# Tuning a minibinder against an S4 domain-containing protein

The target is an S4 domain-containing protein from Aneurinibacillus thermoaerophilus.

Target sequence: MNILAVLTQTGMCPTHGEARRMVFQGAVKVDKELTNNPDLRLQDGIYEVSVGIKKNCILKICGGQLASFFPRKAGR

Starting minibinder: SPPSSPAEIEDALWKVALALEVIIWNYRNGLRIDIRQARAAVEEGRSLARRAPPGSPNARRVRRLVRIVERHIREAESQ

Modelled complex:
């Protein structure tokens, strides 16, 4: 599943364009690793994805689609 | 293949913690959980925690999450 679709479908970014800018700006991390590749594709699995310091989400990708996600509260 | 180095064990602990958190969130939000899958995640978490270095924060976190998921399994089976 493409990273920009992840960011928009989880609501962490309101638009595809904002998602793309955040990736290029180095604001996006997947499993604590920064990515600046807007064409990154996530395989099926469970990930932590963040945008900046405030937005953090745990998500599951199944069959190439977003199966579930939830925001992570501080201290969890 | 299973993790073999201390660093690989820590990464696996961090990753299994995410899986346990998904199960907990789904259960607390009224979604059905797959009891067999939840038990498998619990067993994986316990196995990794036994192999972790002393004082590992990730191992402590996984042990805590395992206790919560085990409680949720018991609650789901008693319904």
């Amino acid at each position: 599943m493409n990273i920009l679709a992840v960011l928009t479908q989880t609501g962490m970014c309101p638009t595809h364009g904002e998602a793309r800018r955040m990736v290029f700006q180095g604001a996006v991390k997947v499993d604590k690793e920064l990515t600046n590749n807007p064409d990154l594709r996530l395989q099926d699995g469970i990930y932590e994805v963040s945008v900046g310091i405030k937005k953090n989400c745990i998500l599951k990708i199944c069959g190439g689609q977003l199966a579930s996600f939830f925001p992570r509260k501080a201290g969890r | 293949s299973p993790p073999s180095s201390p660093a690989e064990i820590e990464d696996a602990l961090w990753k299994v913690a995410l899986a346990l958190e998904v199960i907990i969130w789904n259960y607390r939000n009224g979604l059905r959980i797959d009891i067999r899958q939840a038990r498998a995640a619990v067993e994986e978490g316990r196995s990794l925690a036994r192999r972790a270095p002393p004082g590992s924060p990730n191992a402590r976190r996984v042990r805590r999450l395992v206790r919560i998921v085990e409680r949720h399994i018991r609650e789901a089976e008693s319904q």

All structures and affinity changes here are computed predictions, not measurements.

## 1. What do K15I and V22L do?

Binder Lys15 forms a salt bridge with target Asp31 and hydrogen-bonds to the backbone of target Ile46. Binder Val22 rests against that same isoleucine.

Result: The pair is expected to reduce affinity, so the starting design remains the current lead. No reliable binding pose emerges. Isoleucine cannot make lysine's polar contacts, which may explain the loss.

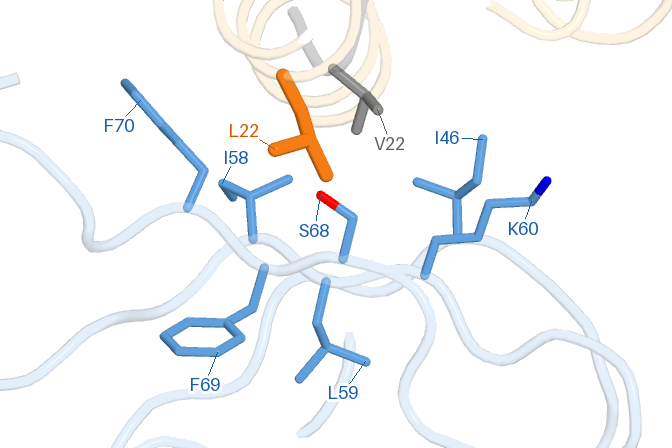
V22L near target Ile46, Lys60 and Phe70, with the old side chain gray, the new one orange and target residues blue. In every panel, a dashed line is a polar contact in that particular model; the text goes by what most predictions agree on, which may be fewer bonds.

## 2. How do A19M and W25L fare?

Binder Ala19 grazes target Ile46, while binder Trp25 lies against target Phe70.

Result: Expected affinity falls, and neither mutation is kept. The binder's placement is uncertain, so contacts cannot tell us which is responsible.

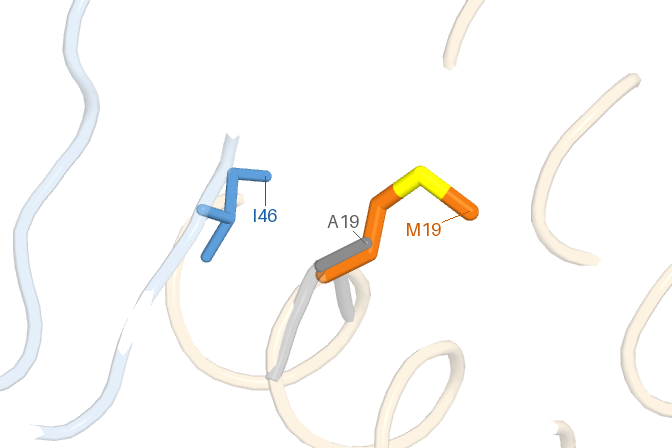
A19M beside target Ile46, overlaid on the earlier pose.

## 3. What about W14Y with L18F?

Binder Trp14 covers target Asp31, Lys32 and Glu48. One helical turn along, Leu18 nestles against the target's strand residues Tyr47, Glu48 and Ile58.

Result: This design is expected to reduce affinity and is set aside. It has no dependable pose, suggesting that at least one new ring fits poorly.

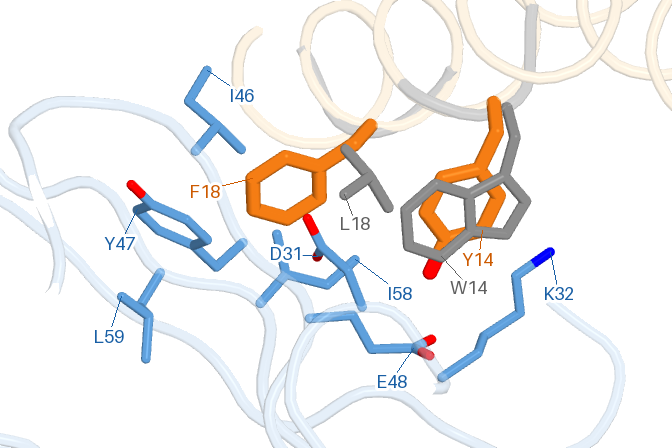
W14Y and L18F on the earlier pose, near target Asp31, Glu48 and Ile58.

## 4. What does W14Y do alone?

Only binder Trp14 changes, where it meets the target's Glu48 and loop residues Asp31 and Lys32.

Result: W14Y is expected to enhance affinity and gives a new lead. Tyr14 keeps both loop contacts and adds a hydrogen bond to target Glu48, the likely source of the gain. This implicates L18F in design 3, perhaps because phenylalanine is too bulky there.

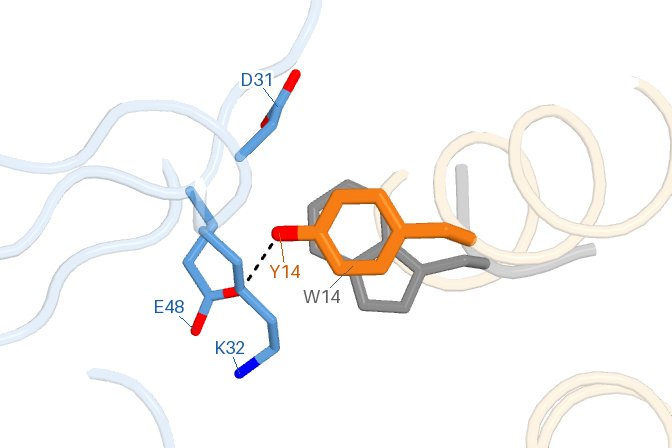
W14Y with target Asp31, Lys32 and Glu48.

## 5. What comes of Y14K, K15I, L18K and R61I?

The binder's Tyr14, Lys15 and Leu18 engage target Glu48, Asp31 and Ile58, respectively, among other residues. Binder Arg61, on helix 3, sits near the like-charged target Arg72.

Result: A large drop in affinity is expected, and the current lead stands. No convincing pose is found. Any relief from repulsion is probably outweighed by lost hydrogen bonds and a charge placed on a hydrophobic patch.

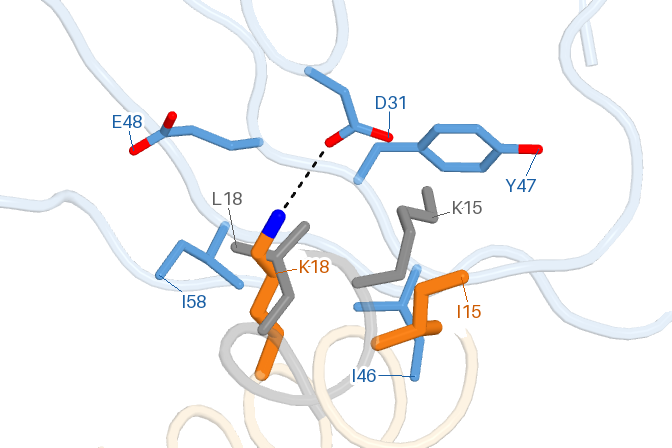
L18K and K15I with target Asp31, Ile46 and Ile58.

## 6. How about W25G, N26L, P53R and R63K?

Binder Trp25 touches target Phe70. The binder's Asn26, loop residue Pro53 and Arg63 have no consistent target partner.

Result: Together they are expected to reduce affinity sharply, and none is retained. With four changes and no trustworthy pose, the cause is unclear.

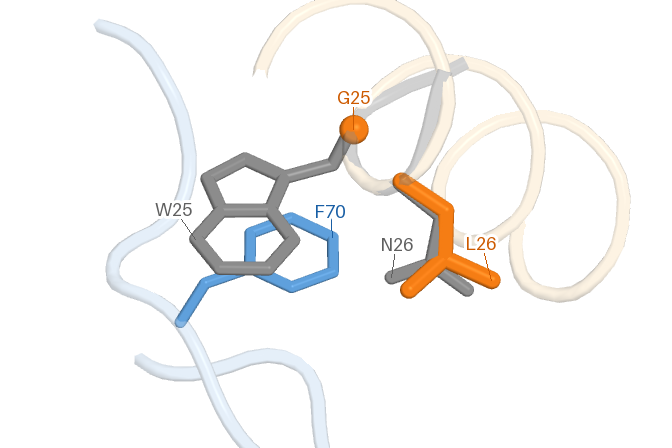
W25G and N26L near target Phe70, overlaid on the earlier pose.

## 7. What follows from K15R, L18E, Q37D and R61K?

Binder Lys15 pairs with target Asp31, and binder Leu18 sits on the target's strands. On helix 2, Gln37 brushes target Lys60, while binder Arg61 neighbors target Arg72.

Result: Expected affinity drops steeply, leaving the current lead in place. The pose is unresolved. One suspect is Glu18, which would put a negative charge among hydrophobic residues and beside target Glu48.

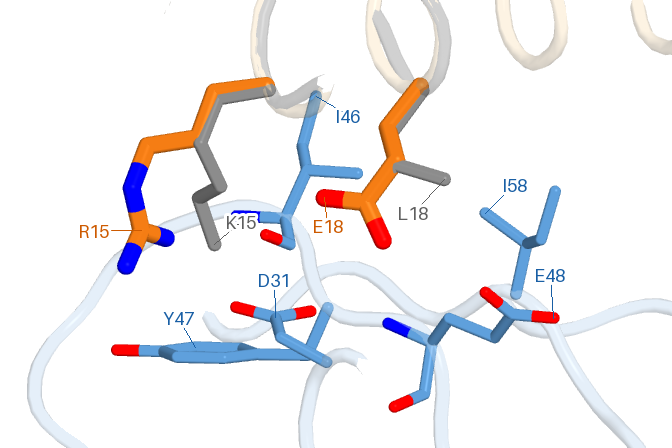
L18E and K15R on the earlier pose, near target Asp31, Glu48 and Ile58.

## 8. What does V22L do alone?

In the current lead, binder Val22 contacts target Ile46 and Phe70.

Result: V22L is expected to enhance affinity and joins W14Y in the lead. Leu22 meets target Lys60 and Phe70, and binder Glu21 now also touches Phe70. Leucine's longer reach and greater liking for helices may both help. K15I becomes the likelier cause of the loss in design 1.

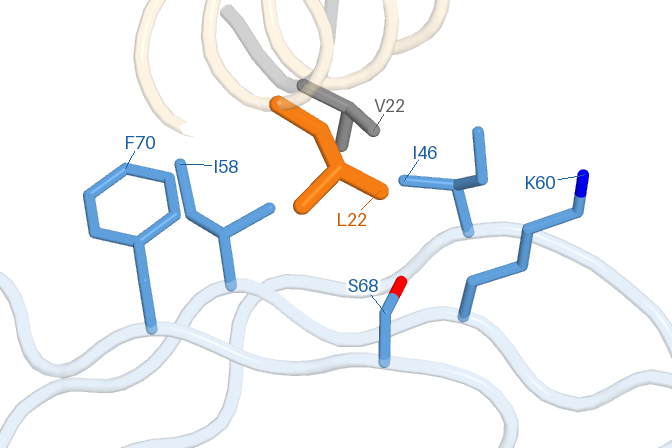
V22L with target Ile46, Lys60 and Phe70.

## 9. How do K15F and L18E fare?

Binder Lys15 bonds to target Asp31 and the Ile46 backbone. Binder Leu18 lies against target Ile46, Tyr47, Glu48 and Ile58.

Result: The pair is expected to reduce affinity greatly and is dropped. No clear pose remains, plausibly because a nonpolar ring now faces an acid while an acid faces a mostly nonpolar patch.

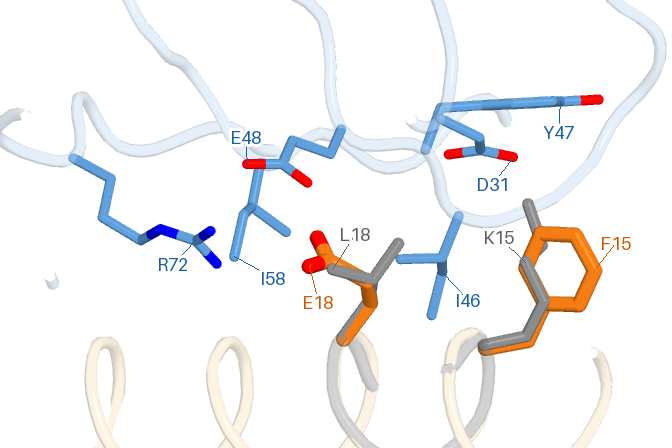
K15F and L18E on the earlier pose, near target Asp31, Ile46 and Ile58.

## 10. What about Y14E with K15F?

Binder Tyr14 hydrogen-bonds to target Glu48, next to the salt bridge between binder Lys15 and target Asp31.

Result: Much lower affinity is expected, so the lead is unchanged. The binder cannot be placed reliably. Adding a negative charge and removing a positive one probably suits this acidic site poorly.

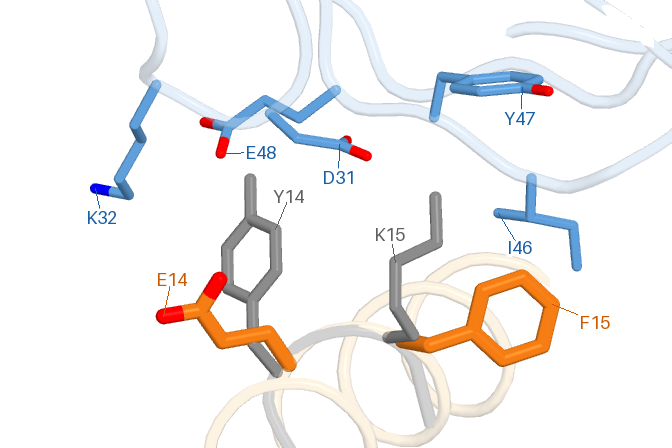
Y14E and K15F on the earlier pose, near target Asp31, Lys32 and Glu48.

## 11. What does Y14R do?

Binder Tyr14 leans on target Asp31 and Lys32 while bonding to Glu48.

Result: Arginine is expected to reduce affinity severely and is not kept. The pose is uncertain. Despite the nearby acids, a flexible positive side chain apparently cannot replace the ring.

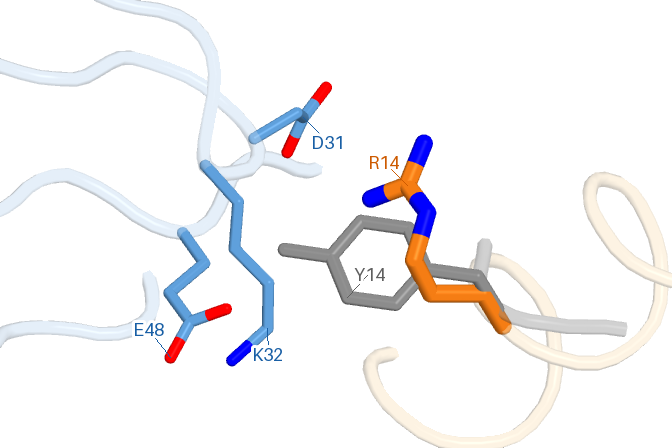
Y14R with target Asp31, Lys32 and Glu48.

## 12. What comes of N26L and Q37E?

Binder Asn26 has no regular partner, and binder Gln37 only skims target Lys60.

Result: These mutations are expected to enhance affinity, and both are carried forward. Glu37 forms a salt bridge with target Lys60, while Leu26 grazes target Ser68. The charge pairing is a plausible reason, though neither mutation is tested alone.

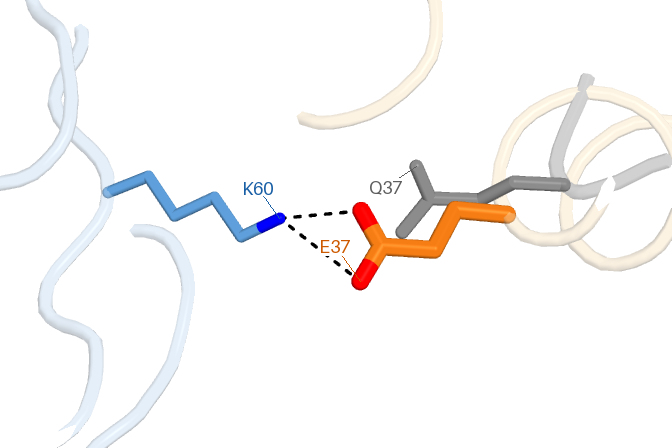
Q37E with target Lys60.

## 13. How does L22A fare?

Binder Leu22 now rests against target Phe69 and Phe70.

Result: Expected affinity falls sharply, so leucine stays. No firm pose emerges, and alanine is probably too short to reach this aromatic patch.

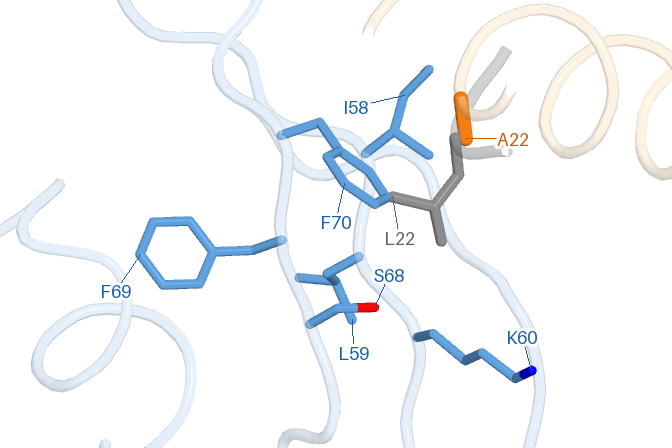
L22A with target Lys60, Phe69 and Phe70.

## 14. What does K15G do?

Binder Lys15 lies against target Asp31, pairs with its charge and bonds to the target's Ile46 backbone.

Result: Glycine is expected to reduce affinity greatly and is rejected. The pose is unresolved. Removing the side chain would erase the salt bridge and may also loosen the helix.

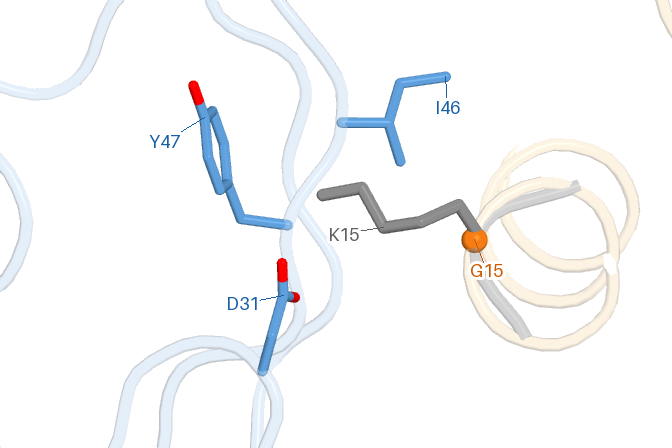
K15G on the earlier pose, near target Asp31, Ile46 and Tyr47.

## 15. What about K15E?

This mutation reverses the charge of binder Lys15, the partner of target Asp31.

Result: A large loss of affinity is expected, and lysine stays. No dependable pose appears, consistent with attraction turning into repulsion.

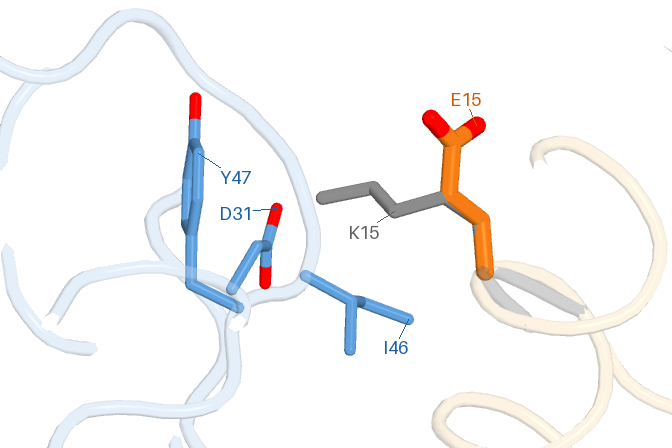
K15E overlaid on the earlier pose, beside target Asp31 and Ile46.

## 16. What follows from L18Q, E21R, L22I and E37R?

Binder Leu18 and Leu22 cover the target's strands around Ile58 and Phe70. Binder Glu21 and Glu37 form salt bridges with target Arg72 and Lys60, respectively.

Result: The set is expected to reduce affinity steeply, and the lead holds. Placement is uncertain. Both salt bridges would become like-charge pairs and packing may suffer, but these effects cannot be separated.

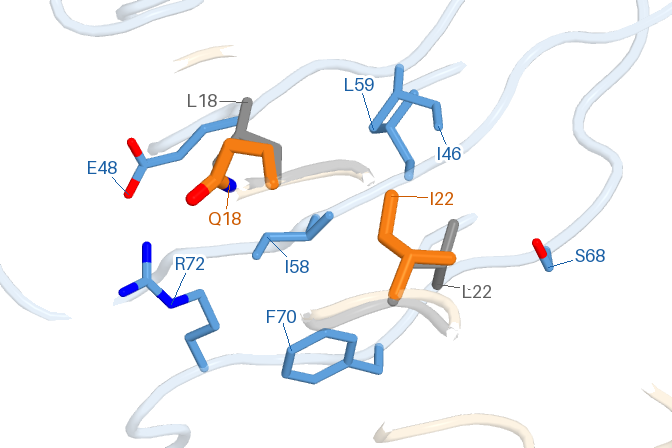
L18Q and L22I on the earlier pose, near target Ile46, Ile58 and Phe70.

## 17. How does Y14L fare?

Binder Tyr14 still spans target Asp31, Lys32 and Glu48.

Result: Expected affinity is far lower, so tyrosine stays. Leu14 makes no lasting target contact. Binder Lys15 loses its packing against target Asp31, although binder Leu18 gains contact with target Ile46. Hydrophobicity alone seems insufficient at position 14.

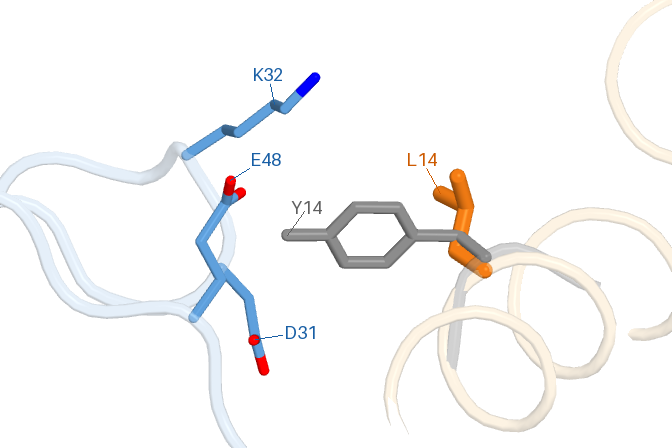
Y14L with target Asp31, Lys32 and Glu48.

## 18. What do A19L and W25G do?

Binder Ala19 just reaches target Ile46, and binder Trp25 leans on target Phe70.

Result: The pair is expected to enhance affinity and becomes part of the lead. Leu19 settles against target Ile46, as do binder Lys15 and Leu22, while Gly25 scarcely meets Phe70. Binder Tyr14, Lys15 and Glu21 lose packing with target Lys32, Asp31 and Phe70, respectively. Better coverage of Ile46 may outweigh those losses, but neither mutation can be credited alone.

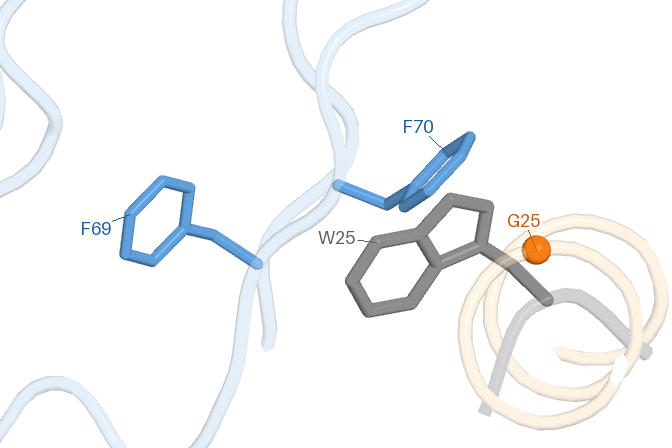
W25G with target Phe69 and Phe70.

## 19. How about L20M, R51L, L65N and R67V?

The binder's Leu20 (helix 1), Arg51 (helix 2), Leu65 and Arg67 (both helix 3) all lack a consistent target contact.

Result: Higher affinity is expected, and all four are kept. The new residues have no regular target partners either, and binder Glu21 loses its packing against target Ile58. The contacts do not explain this gain.

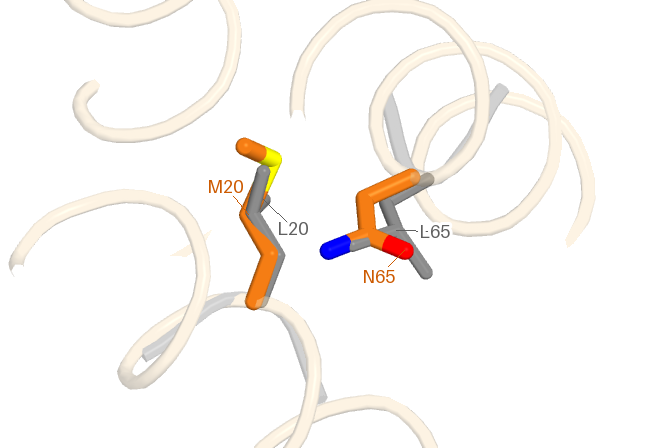
L20M and L65N, with no target residue close enough to draw.

## What this target wants from a binder

Design 19 is the best overall, with far higher expected affinity than the start and a confidently predicted interface. It carries W14Y, A19L, L20M, V22L, W25G, N26L, Q37E, R51L, L65N and R67V.

Final sequence: SPPSSPAEIEDALYKVALLMELIIGLYRNGLRIDIREARAAVEEGRSLARLAPPGSPNARRVRRNVVIVERHIREAESQ

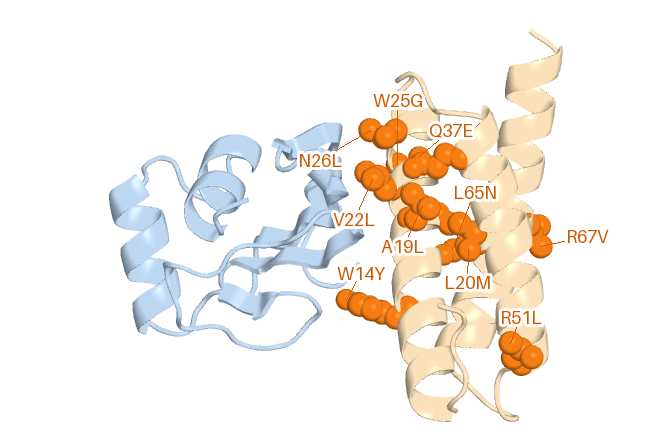
The final complex, with the target pale blue, the binder pale orange and side chains that differ from the start as orange spheres.

Binder helix 1 carries most of the interface. The predictions favor tyrosine at position 14, hydrogen-bonded to target Glu48, and lysine at 15, bonded to target Asp31 and the Ile46 backbone.

Further along, they favor leucines on the target's strands: Leu18 against target Ile46, Tyr47, Glu48 and Ile58, Leu19 against Ile46, and Leu22 against Phe69 and Phe70. Binder Asn29 also touches Phe70, and binder Trp25 appears dispensable when Leu19 is present. Acids suit binder positions 21 and 37, opposite target Arg72 and Lys60. Binder Arg61 remains near Arg72, a possible repulsion never tested alone.

The predictions argue against leucine or arginine at 14, glycine or glutamate at 15, and alanine at 22. Every design with an aromatic, polar or charged residue at 18 also has lower expected affinity, though each carries other mutations too.